The target is hydroxymethylpyrimidine/phosphomethylpyrimidine kinase from Bacillota.

Target sequence: MKTVLSIAGTDPSGGAGIQADLKAMTMNGVFAMSAVTALVVQNTTGVKEIIEMTPAFLGAQIDAVFEDIPPDAVKIGMVASCRLIKKIAERLRIYQAKTLW

Starting antibody Fv, with each chain numbered sequentially: VH: EVQLQESGPSLVKPSQTLSLTCSVTGDLVSSGRWSWIRKFPGNKLEYMGYIDPFGKTYYHPSLKSRISITRDTSKNQYYLQLNSVTTEDTATYYCARGPMDYWGQGTSVTVSS VL: DIVLTQSPATLSVTPGDSVSLSCRASQSIQEGLHWYQQKSHESPRLLIKYATERLSGIPSRFSGSGSGTDFTLSINSVETEDFGMYFCQQAGPYLSTFGGGTKLEIK

The two are predicted to dock like this:
């Protein structure tokens, strides 16, 4: 079974973000895992509020996944913060992770 | 509390198969990453291989032709088989839950005529 | 393959001394290095992950530093309970390499 880690923010409406990624991966027979970059107050009418994860907390989420079930590939969603992008890149280099195209 | 306990023979003759059992309590072998590591005389550690939650196995390239790691989820145990042993396989063998946060106490195995 | 070289092989000290243990990687592994302690007749214990991140419950006298190829485990004011073997390990997703170890012993 293929395993994929999605690194993205939430979308409570289910149409994007971690929610959409997990649904799409599961529908395609992939074991889907997640690391959350931001919690978002959102519905189909728009985004109201964002709580961004710290780089340390995001790193810990990524570590917890790789320490148990190393993903065959990693999908990176929209990440607006340079600090989070740097943390993601650092960890993916350490784990020699393959990114999805 | 997770506990791991190795069991098996302490003496094996050259050319025979070494078979070890790791008995696990406090966690399920069907979830997580279960490893075999050995420590040679002189304190060198070798990560022999592991079995993942899906039952897929990963082996050290130098051992790939003669190692087998399996599990029995009904007994909550996992196993090491190492075929065609030589005196160079004399070591203390550890089972461990990856990423190495829980280790068994180790079992000493000597390969000798 | 990454080779991890630990030095010295043995380090003899008196309780209260401060010491540094070295681990050198054959090529850059960035911050991807873990440190373990193994006392006589005990299982290895993870002390430091990702070069500098001390685990909860590990005394503050232990600290890790370095990146790239050169890594150091420092113990300020060694206590009698600290004697034993210390190993470095490359962080990685699959089968990862251990260093040869440093024995910390009482002088």
């Amino acid at each position: 079974m293929k395993t994929v880690l999605s690194i993205a923010g939430t979308d409570p409406s289910g149409g994007a973000g971690i929610q959409a990624d997990l649904k799409a991966m599961t529908m395609n027979g992939v074991f889907a895992m997640s690391a959350v970059t931001a919690l978002v107050v959102q519905n189909t009418t728009g985004v109201k509020e964002i709580i961004e994860m710290t780089p340390a907390f995001l790193g810990a989420q990524i570590d917890a996944v790789f320490e148990d079930i190393p993903p065959d590939a990693v999908k990176i969603g929209m990440v607006a913060s340079c600090r989070l992008i740097k943390k993601i890149a650092e960890r993916l280099r350490i784990y020699q992770a393959k990114t999805l195209w | 509390e997770v506990q791991l306990q190795e069991s098996g023979p302490s003496l094996v003759k050259p050319s025979q198969t070494l078979s070890l059992t790791c008995s696990v309590t406090g966690d399920l072998v069907s979830s997580g990453r279960w490893s075999w590591i050995r420590k040679f005389p002189g304190n060198k550690l070798e990560y022999m291989g592991y079995i993942d939650p899906f039952g897929k196995t990963y082996y050290h390239p130098s051992l790939k032709s003669r190692i087998s790691i399996t599990r029995d989820t009904s007994k909550n145990q996992y196993y090491l088989q190492l075929n065609s042993v030589t005196t160079e396989d004399t070591a203390t063998y550890y089972c461990a839950r990856g990423p190495m946060d829980y280790w068994g106490q180790g079992t000493s195995v000597t390969v000798s005529s | 393959d990454i080779v991890l070289t630990q030095s010295p092989a043995t380090l003899s000290v008196t309780p209260g001394d401060s010491v540094s243990l070295s681990c050198r990687a054959s090529q850059s592994i960035q911050e991807g290095l873990h440190w373990y302690q193994q006392k006589s007749h005990e299982s290895p214990r993870l002390l430091i992950k990702y070069a500098t991140e001390r685990l909860s419950g590990i005394p503050s006298r232990f600290s890790g530093s370095g990146s790239g190829t050169d890594f150091t485990l420092s113990i300020n004011s060694v206590e009698t309970e600290d004697f034993g073997m210390y190993f470095c390990q490359q962080a990685g997703p699959y089968l990862s390499t251990f260093g040869g170890g440093t024995k910390l012993e009482i002088k």

All structures here, and all verdicts on whether a change helps, harms or preserves binding, are computed rather than measured.

What does heavy R33Y/F54G do to the starting design? It is predicted to destabilize the complex. Heavy R33 in CDR-H1 only grazes the target, while heavy F54 in CDR-H2 rests against target T3, F31 and I69. Glycine would leave that largely nonpolar patch uncovered, but the mutant has no reliable modelled pose, and neither replacement can be blamed alone.

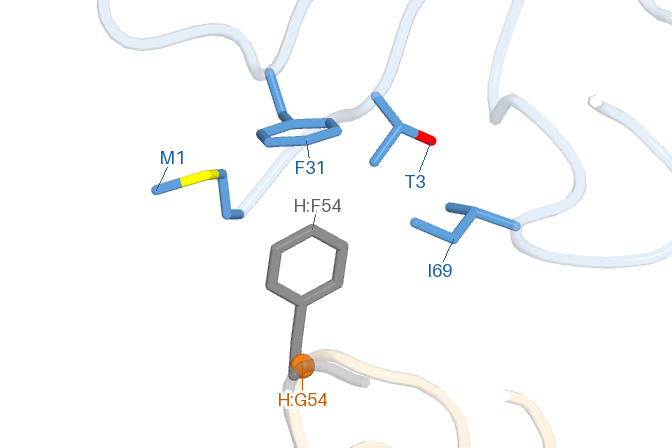
Heavy F54G laid onto the earlier pose near target M1, T3, F31 and I69, with the old side chain gray, the new orange and target residues blue. The close-ups each come from a single predicted structure, whose polar contacts are dashed; the text follows the consensus of the predictions, so the two can differ.

How does light Y94R in CDR-L3 fare? The predicted effect is negative. The tyrosine makes only faint contact with target P70, and the arginine mutant cannot be placed with confidence, so the contacts offer no explanation. The starting design remains the current lead.

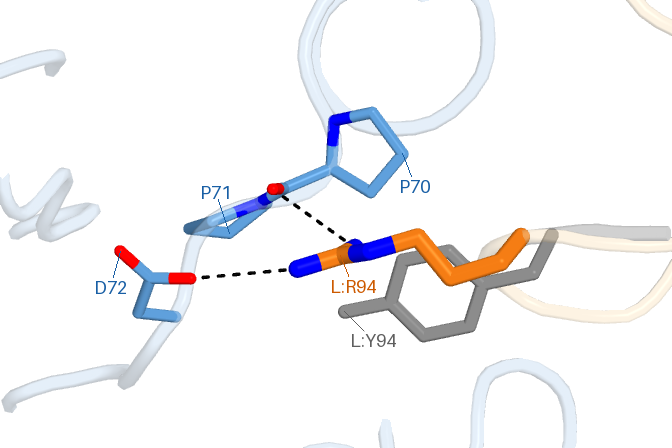
Light Y94R with target P70, P71 and D72.

What about heavy P99I with light Y94D? Predicted binding is about the same, and neither replacement is kept. Heavy P99 in CDR-H3 lies against target E67, and light Y94 brushes target P70. The mutant's pose is uncertain, leaving open whether both replacements are tolerated or one offsets the other.

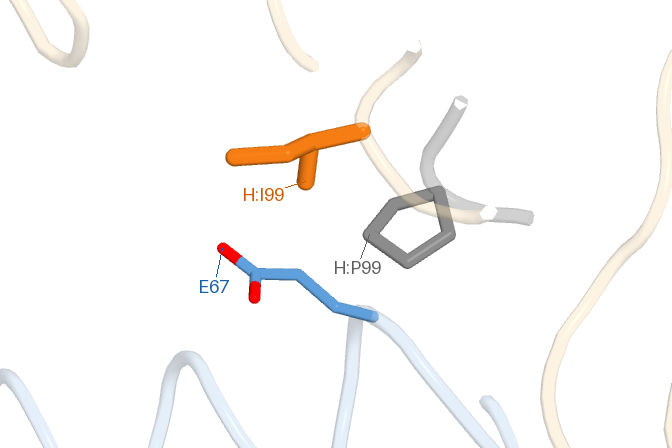
Heavy P99I with target E67.

What happens when heavy K56R accompanies light Y94R? The pair is predicted to stabilize the complex and becomes the current lead. Heavy K56 in CDR-H2 has no lasting partner, whereas arginine there hydrogen bonds to the backbone of target M1. Light R94 now leans on target P70, hydrogen bonds to its backbone and forms a salt bridge with target D72. Elsewhere, heavy F54 leaves target T3, light P93 leaves target P70, and light E53 is no longer near the like charge of target D63.

Arginine's long, positive side chain suits a loop offering backbone oxygens and an aspartate. Yet light Y94R alone is disfavored, so its usefulness appears to depend on the residue at heavy 56.

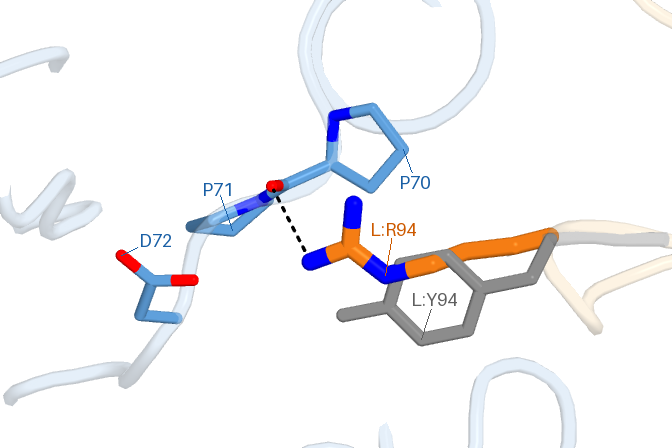
Light Y94R beside target P70, P71 and D72.

How does the complex respond to light E53Q in CDR-L2? This replacement is computed to be favorable and is carried forward. The glutamate forms a salt bridge with target R91, which the glutamine hardly reaches. However, light E31 in CDR-L1 gains salt bridges to target K87 and R91. The two binder acids may have been competing for the same arginine, so that neutralizing one lets the other engage this helix more fully.

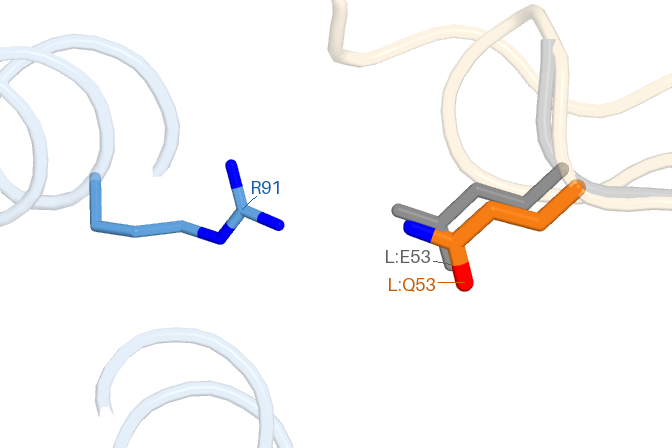
Light E53Q with target R91.

What follows from heavy G98D in CDR-H3? It is disfavored by the calculation and dropped. Both glycine and aspartate only skim target E67, but aspartate brings a negative charge toward that acid, a plausible source of repulsion. The surroundings also shift. Heavy R33, P53 and F54 gain packing on target P70, D68 and T3, respectively, while heavy R56 loses its bond to target M1 and heavy M100 comes away from target E67.

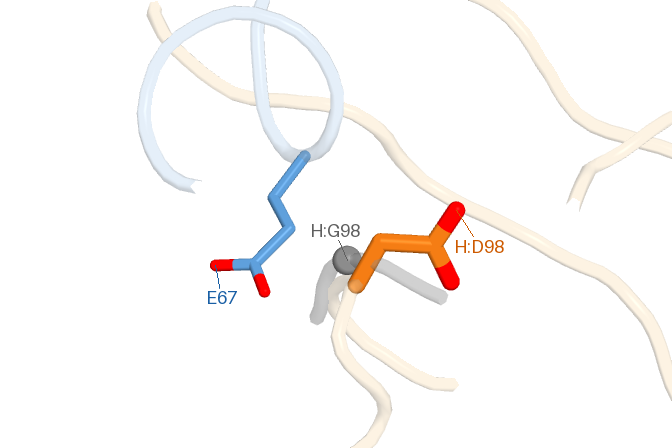
Heavy G98D with target E67.

How does heavy P99A with light R94T compare with the current lead? It is predicted to destabilize the complex greatly. Alanine keeps little of the proline's contact with target E67, and the short, neutral threonine gives up the salt bridge to target D72. The heavy R56 bond to target M1 and the heavy M100 contact with target E67 also disappear. Weakening two sites together may explain the size of the loss, though their shares cannot be separated.

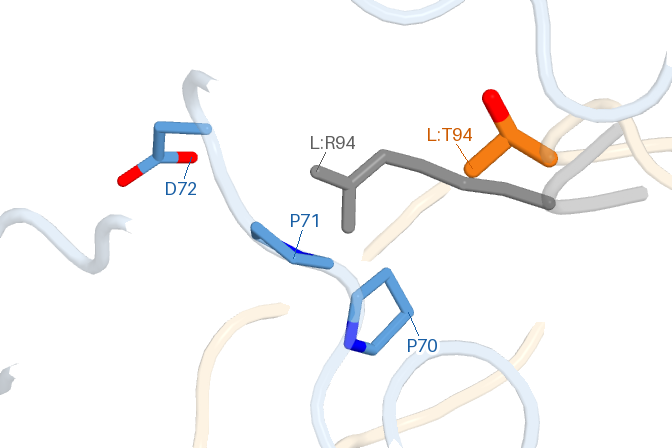
Light R94T with target P70, P71 and D72.

What comes of heavy F54L with light T52K? The predicted effect is positive, and both enter the current lead. Leucine gives up the phenylalanine's contact with target M1 but still covers target F31 and I69. Heavy R56 trades its bond to target M1 for hydrogen bonds to target T3 and the backbone of P70, and heavy P53 settles against target D68. Light 52 in CDR-L2 has no consistent target contact as either residue. The smaller leucine may let CDR-H2 seat better, although an indirect contribution from the lysine remains possible.

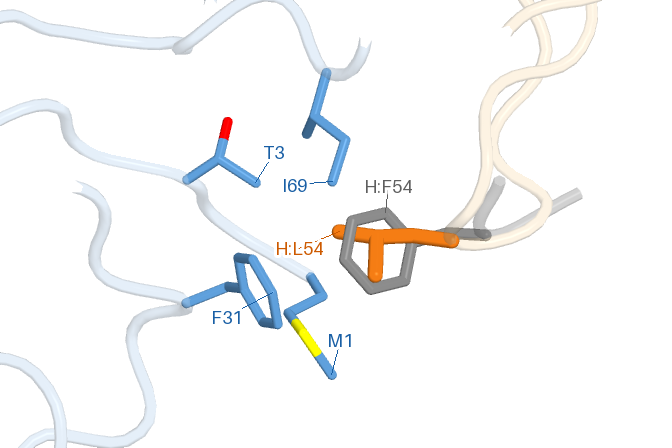
Heavy F54L with target M1, T3, F31 and I69.

Where does heavy G55A/P99G leave the design? This mutant is computed to be unfavorable and is set aside. Heavy 55 in CDR-H2 has no steady partner before or after, while glycine at heavy 99 loses most of the contact with target E67, and heavy M100 also lets go of it. Light K49 gains a salt bridge to that glutamate, and heavy R33 moves its hydrogen bond from the backbone of target F66 to that of E67. Losing proline's packing and rigidity is a reasonable explanation, but the alanine could also strain its own loop.

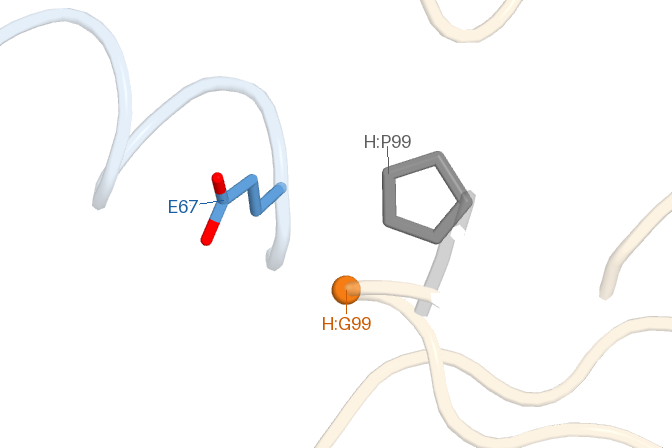
Heavy P99G near target E67, with the old binder laid onto the new pose.

What is the effect of light Q30Y/S96T? The calculation finds essentially no change, so the current lead stands. At light 30 in CDR-L1, tyrosine lies against target R93 and I94 just as glutamine does. At light 96 in CDR-L3, neither serine nor threonine holds a contact with the target.

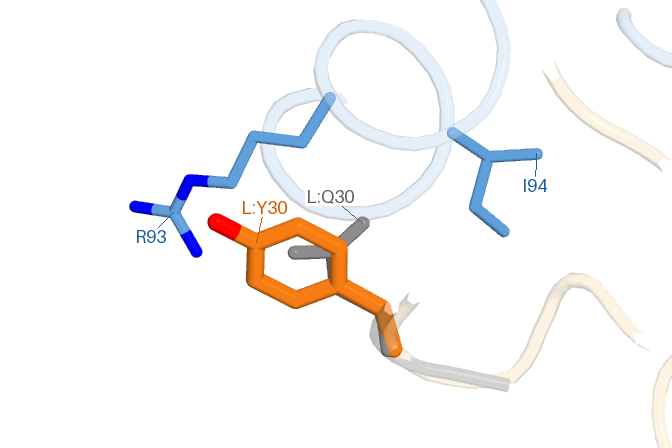
Light Q30Y with target R93 and I94.

How does heavy W34R in CDR-H1 turn out? It is favored by the calculation and joins the current lead. Neither tryptophan nor arginine engages the target steadily. Elsewhere, heavy R33 loses its hydrogen bond to the backbone of target F66, and heavy M100 loses its packing against target E67. These contacts do not explain the gain, and an effect on loop shape or overall charge is only a guess.

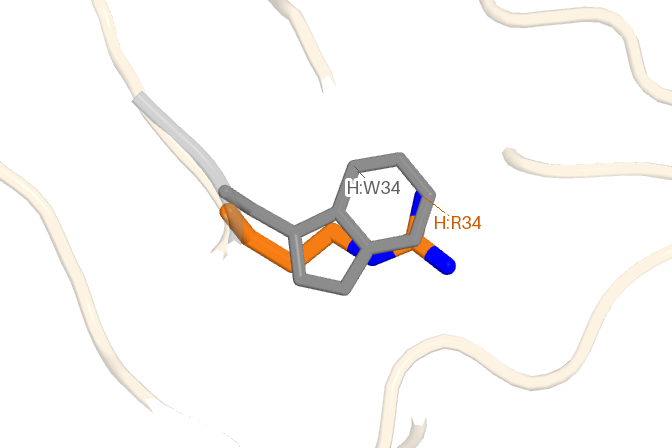
Heavy W34R, with no target residue near enough to be drawn.

What does light Y50H in CDR-L2 bring? The predicted effect is neutral, and tyrosine stays. The tyrosine sits against target D63 and Y95 and hydrogen bonds to target E67 and Y95. Histidine retains the packing on target D63 and the bond to target Y95, which suggests that a smaller polar ring can do the essential work here.

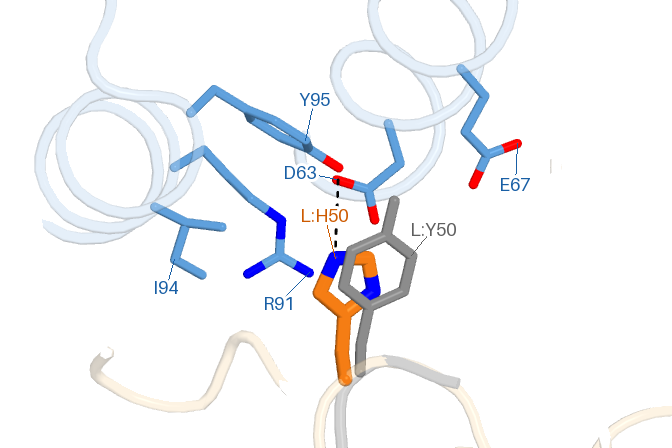
Light Y50H with target D63, E67, R91, I94 and Y95.

And what of heavy L54Y? It is computed to be strongly unfavorable, so leucine is retained. Tyrosine reaches the same target F31 and I69, but heavy R56 loses its hydrogen bond to the backbone of target P70. That bond is also absent from the earlier leads with phenylalanine at heavy 54. An aromatic ring may therefore hold the loop in a less suitable position, and tyrosine's hydroxyl may add a penalty beside nonpolar residues.

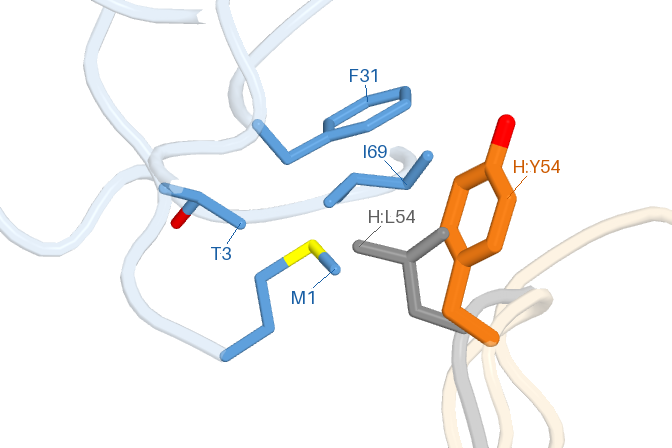
Heavy L54Y with target M1, T3, F31 and I69.

What results from heavy R33Y with light G92N? The pair is predicted to destabilize the complex and is not adopted. Tyrosine keeps the arginine's contact with target D68 and adds target E67. In CDR-L3, where glycine only grazes target I94 and Y95, asparagine rests on Y95 and hydrogen bonds to its backbone. The heavy G32 backbone also bonds to target D68, and heavy Y50 and light P93 meet target P70. These added contacts do not account for the loss. Removing a positive charge beside an acidic helix may be costly, which would fit both mutants containing heavy R33Y, though neither isolates it.

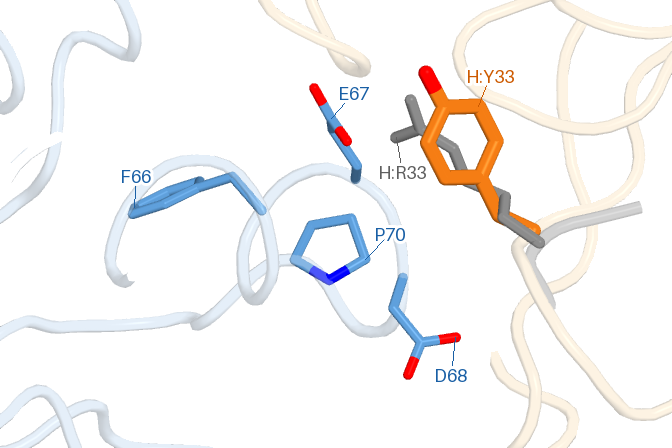
Heavy R33Y with target F66, E67, D68 and P70.

How does heavy R56Y compare? Predicted stability is roughly unchanged, and the current lead keeps arginine. Heavy R56 packs against and hydrogen bonds to target T3, bonds to the backbone of target P70 and pairs with target D72. Tyrosine instead lies on target K2. Heavy R33 loses contact with target D68, but light R94 takes over the bond to the target P70 backbone, which may compensate in part.

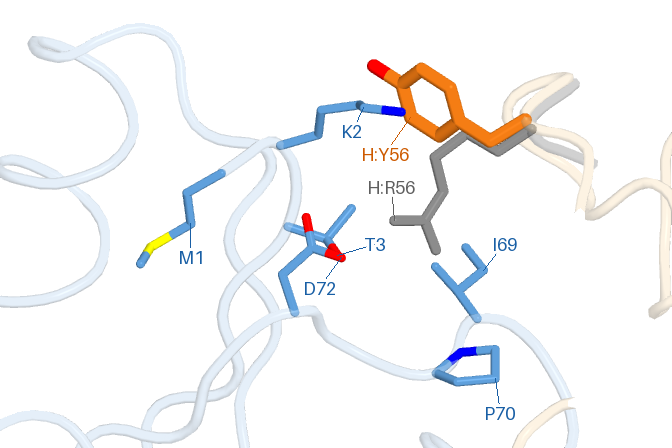
Heavy R56Y with target M1, K2, T3, I69, P70 and D72.

What does the calculation make of heavy D52K/R56K? The predicted effect is strongly negative, and the mutant is discarded. Heavy D52 in CDR-H2 has only glancing contact with target D68, I69 and P70, while heavy R56 holds its network with target T3, P70 and D72. No dependable pose emerges for the mutant. Lysine may be unable to reproduce arginine's hydrogen bonds, or the charge reversal at heavy 52 may disturb the loop.

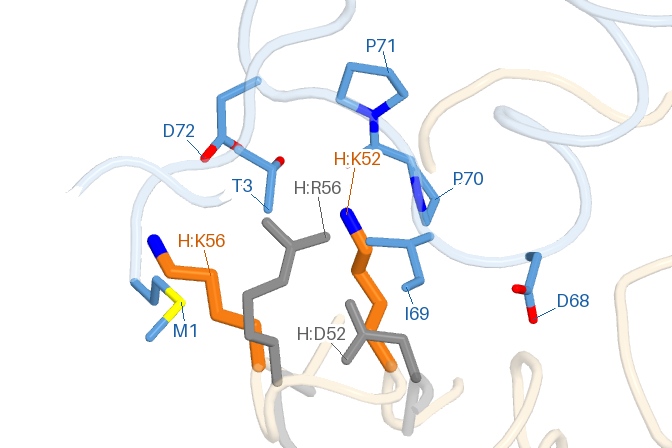
Heavy D52K/R56K laid onto the earlier pose, with target M1, T3, D68, I69, P70, P71 and D72.

How does light E31Q/G92W perform? It is computed to be about level with the current lead and is not kept. Glutamine gives up the salt bridges to target K87 and R91, but also removes a negative charge near target E90. Tryptophan, unlike glycine, spreads over target F66, P70 and Y95 and hydrogen bonds to the Y95 backbone. Heavy G32, R33 and Y50 gain contacts with target D68, F66 and P70, respectively, while light R94 loses its salt bridge to target D72. New packing and hydrogen bonds plausibly balance the lost charge pairs.

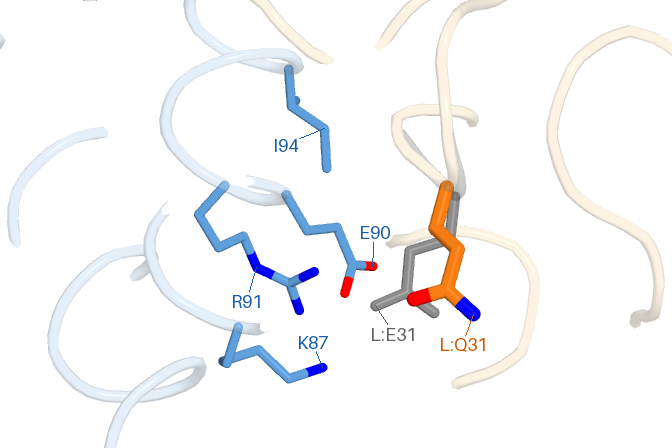
Light E31Q with target K87, E90, R91 and I94.

What does light Q30Y do by itself? It is predicted to leave stability much as it is, and glutamine stays. Both residues rest on target R93 and I94, although tyrosine lacks the glutamine's hydrogen bond to the I94 backbone. Either that bond contributes little or the ring's broader surface makes up for it.

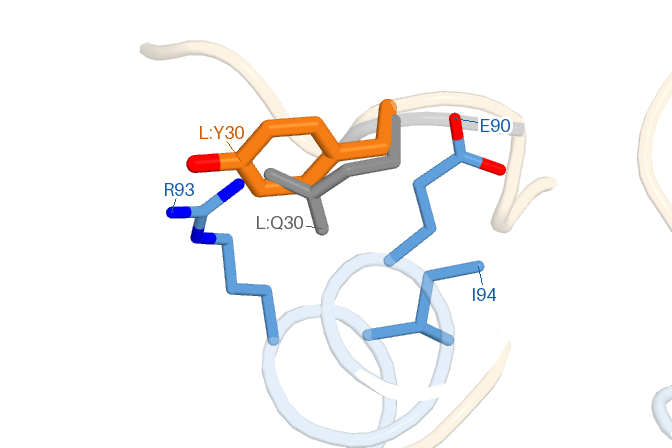
Light Q30Y with target E90, R93 and I94.

The best design overall carries heavy W34R/F54L/K56R and light T52K/E53Q/Y94R. It is predicted to form a far more stable complex than the starting design, and its interface is modelled with confidence.

Final sequence: VH: EVQLQESGPSLVKPSQTLSLTCSVTGDLVSSGRRSWIRKFPGNKLEYMGYIDPLGRTYYHPSLKSRISITRDTSKNQYYLQLNSVTTEDTATYYCARGPMDYWGQGTSVTVSS VL: DIVLTQSPATLSVTPGDSVSLSCRASQSIQEGLHWYQQKSHESPRLLIKYAKQRLSGIPSRFSGSGSGTDFTLSINSVETEDFGMYFCQQAGPRLSTFGGGTKLEIK

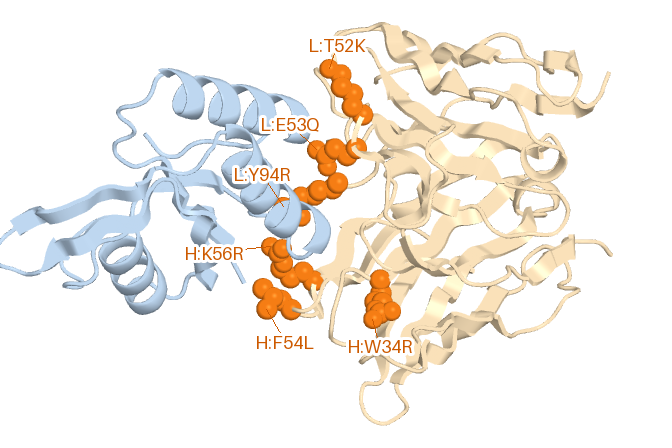
The whole final complex, with the target pale blue, the binder pale orange and side chains that differ from the start as orange spheres.

Against this target, the predictions favor positive hydrogen bond donors facing the loop at target P70 and D72. Arginines at heavy 56 and light 94 fill that role together, although tyrosine is tolerated at heavy 56. Beside them, the patch at target F31 and I69 appears best served by a medium-sized nonpolar residue such as leucine at heavy 54, with heavy P53 packing alongside. The acidic helix at target E67 and D68 is met by heavy R33, heavy P99 and the framework residue light K49.

Along the helix from target K87 to Y95, the predictions favor neutral glutamine at light 53, with light E31 pairing with target K87 and R91. Light 50 accepts tyrosine or histidine as a hydrogen bonding ring, and light 30 accepts glutamine or tyrosine. Arginine is also favored at heavy 34, without a direct contact to explain it.

The calculation argues against tyrosine at heavy 54, aspartate at heavy 98, and light R94 combined with lysine at heavy 56. With less certainty, because they appear only in paired replacements, it also argues against alanine or glycine at heavy 99, glycine at heavy 54, tyrosine at heavy 33, lysine at heavy 52 and threonine at light 94. Extra contacts alone do not ensure better predicted binding, so each replacement is best judged together with what its neighbors gain and lose.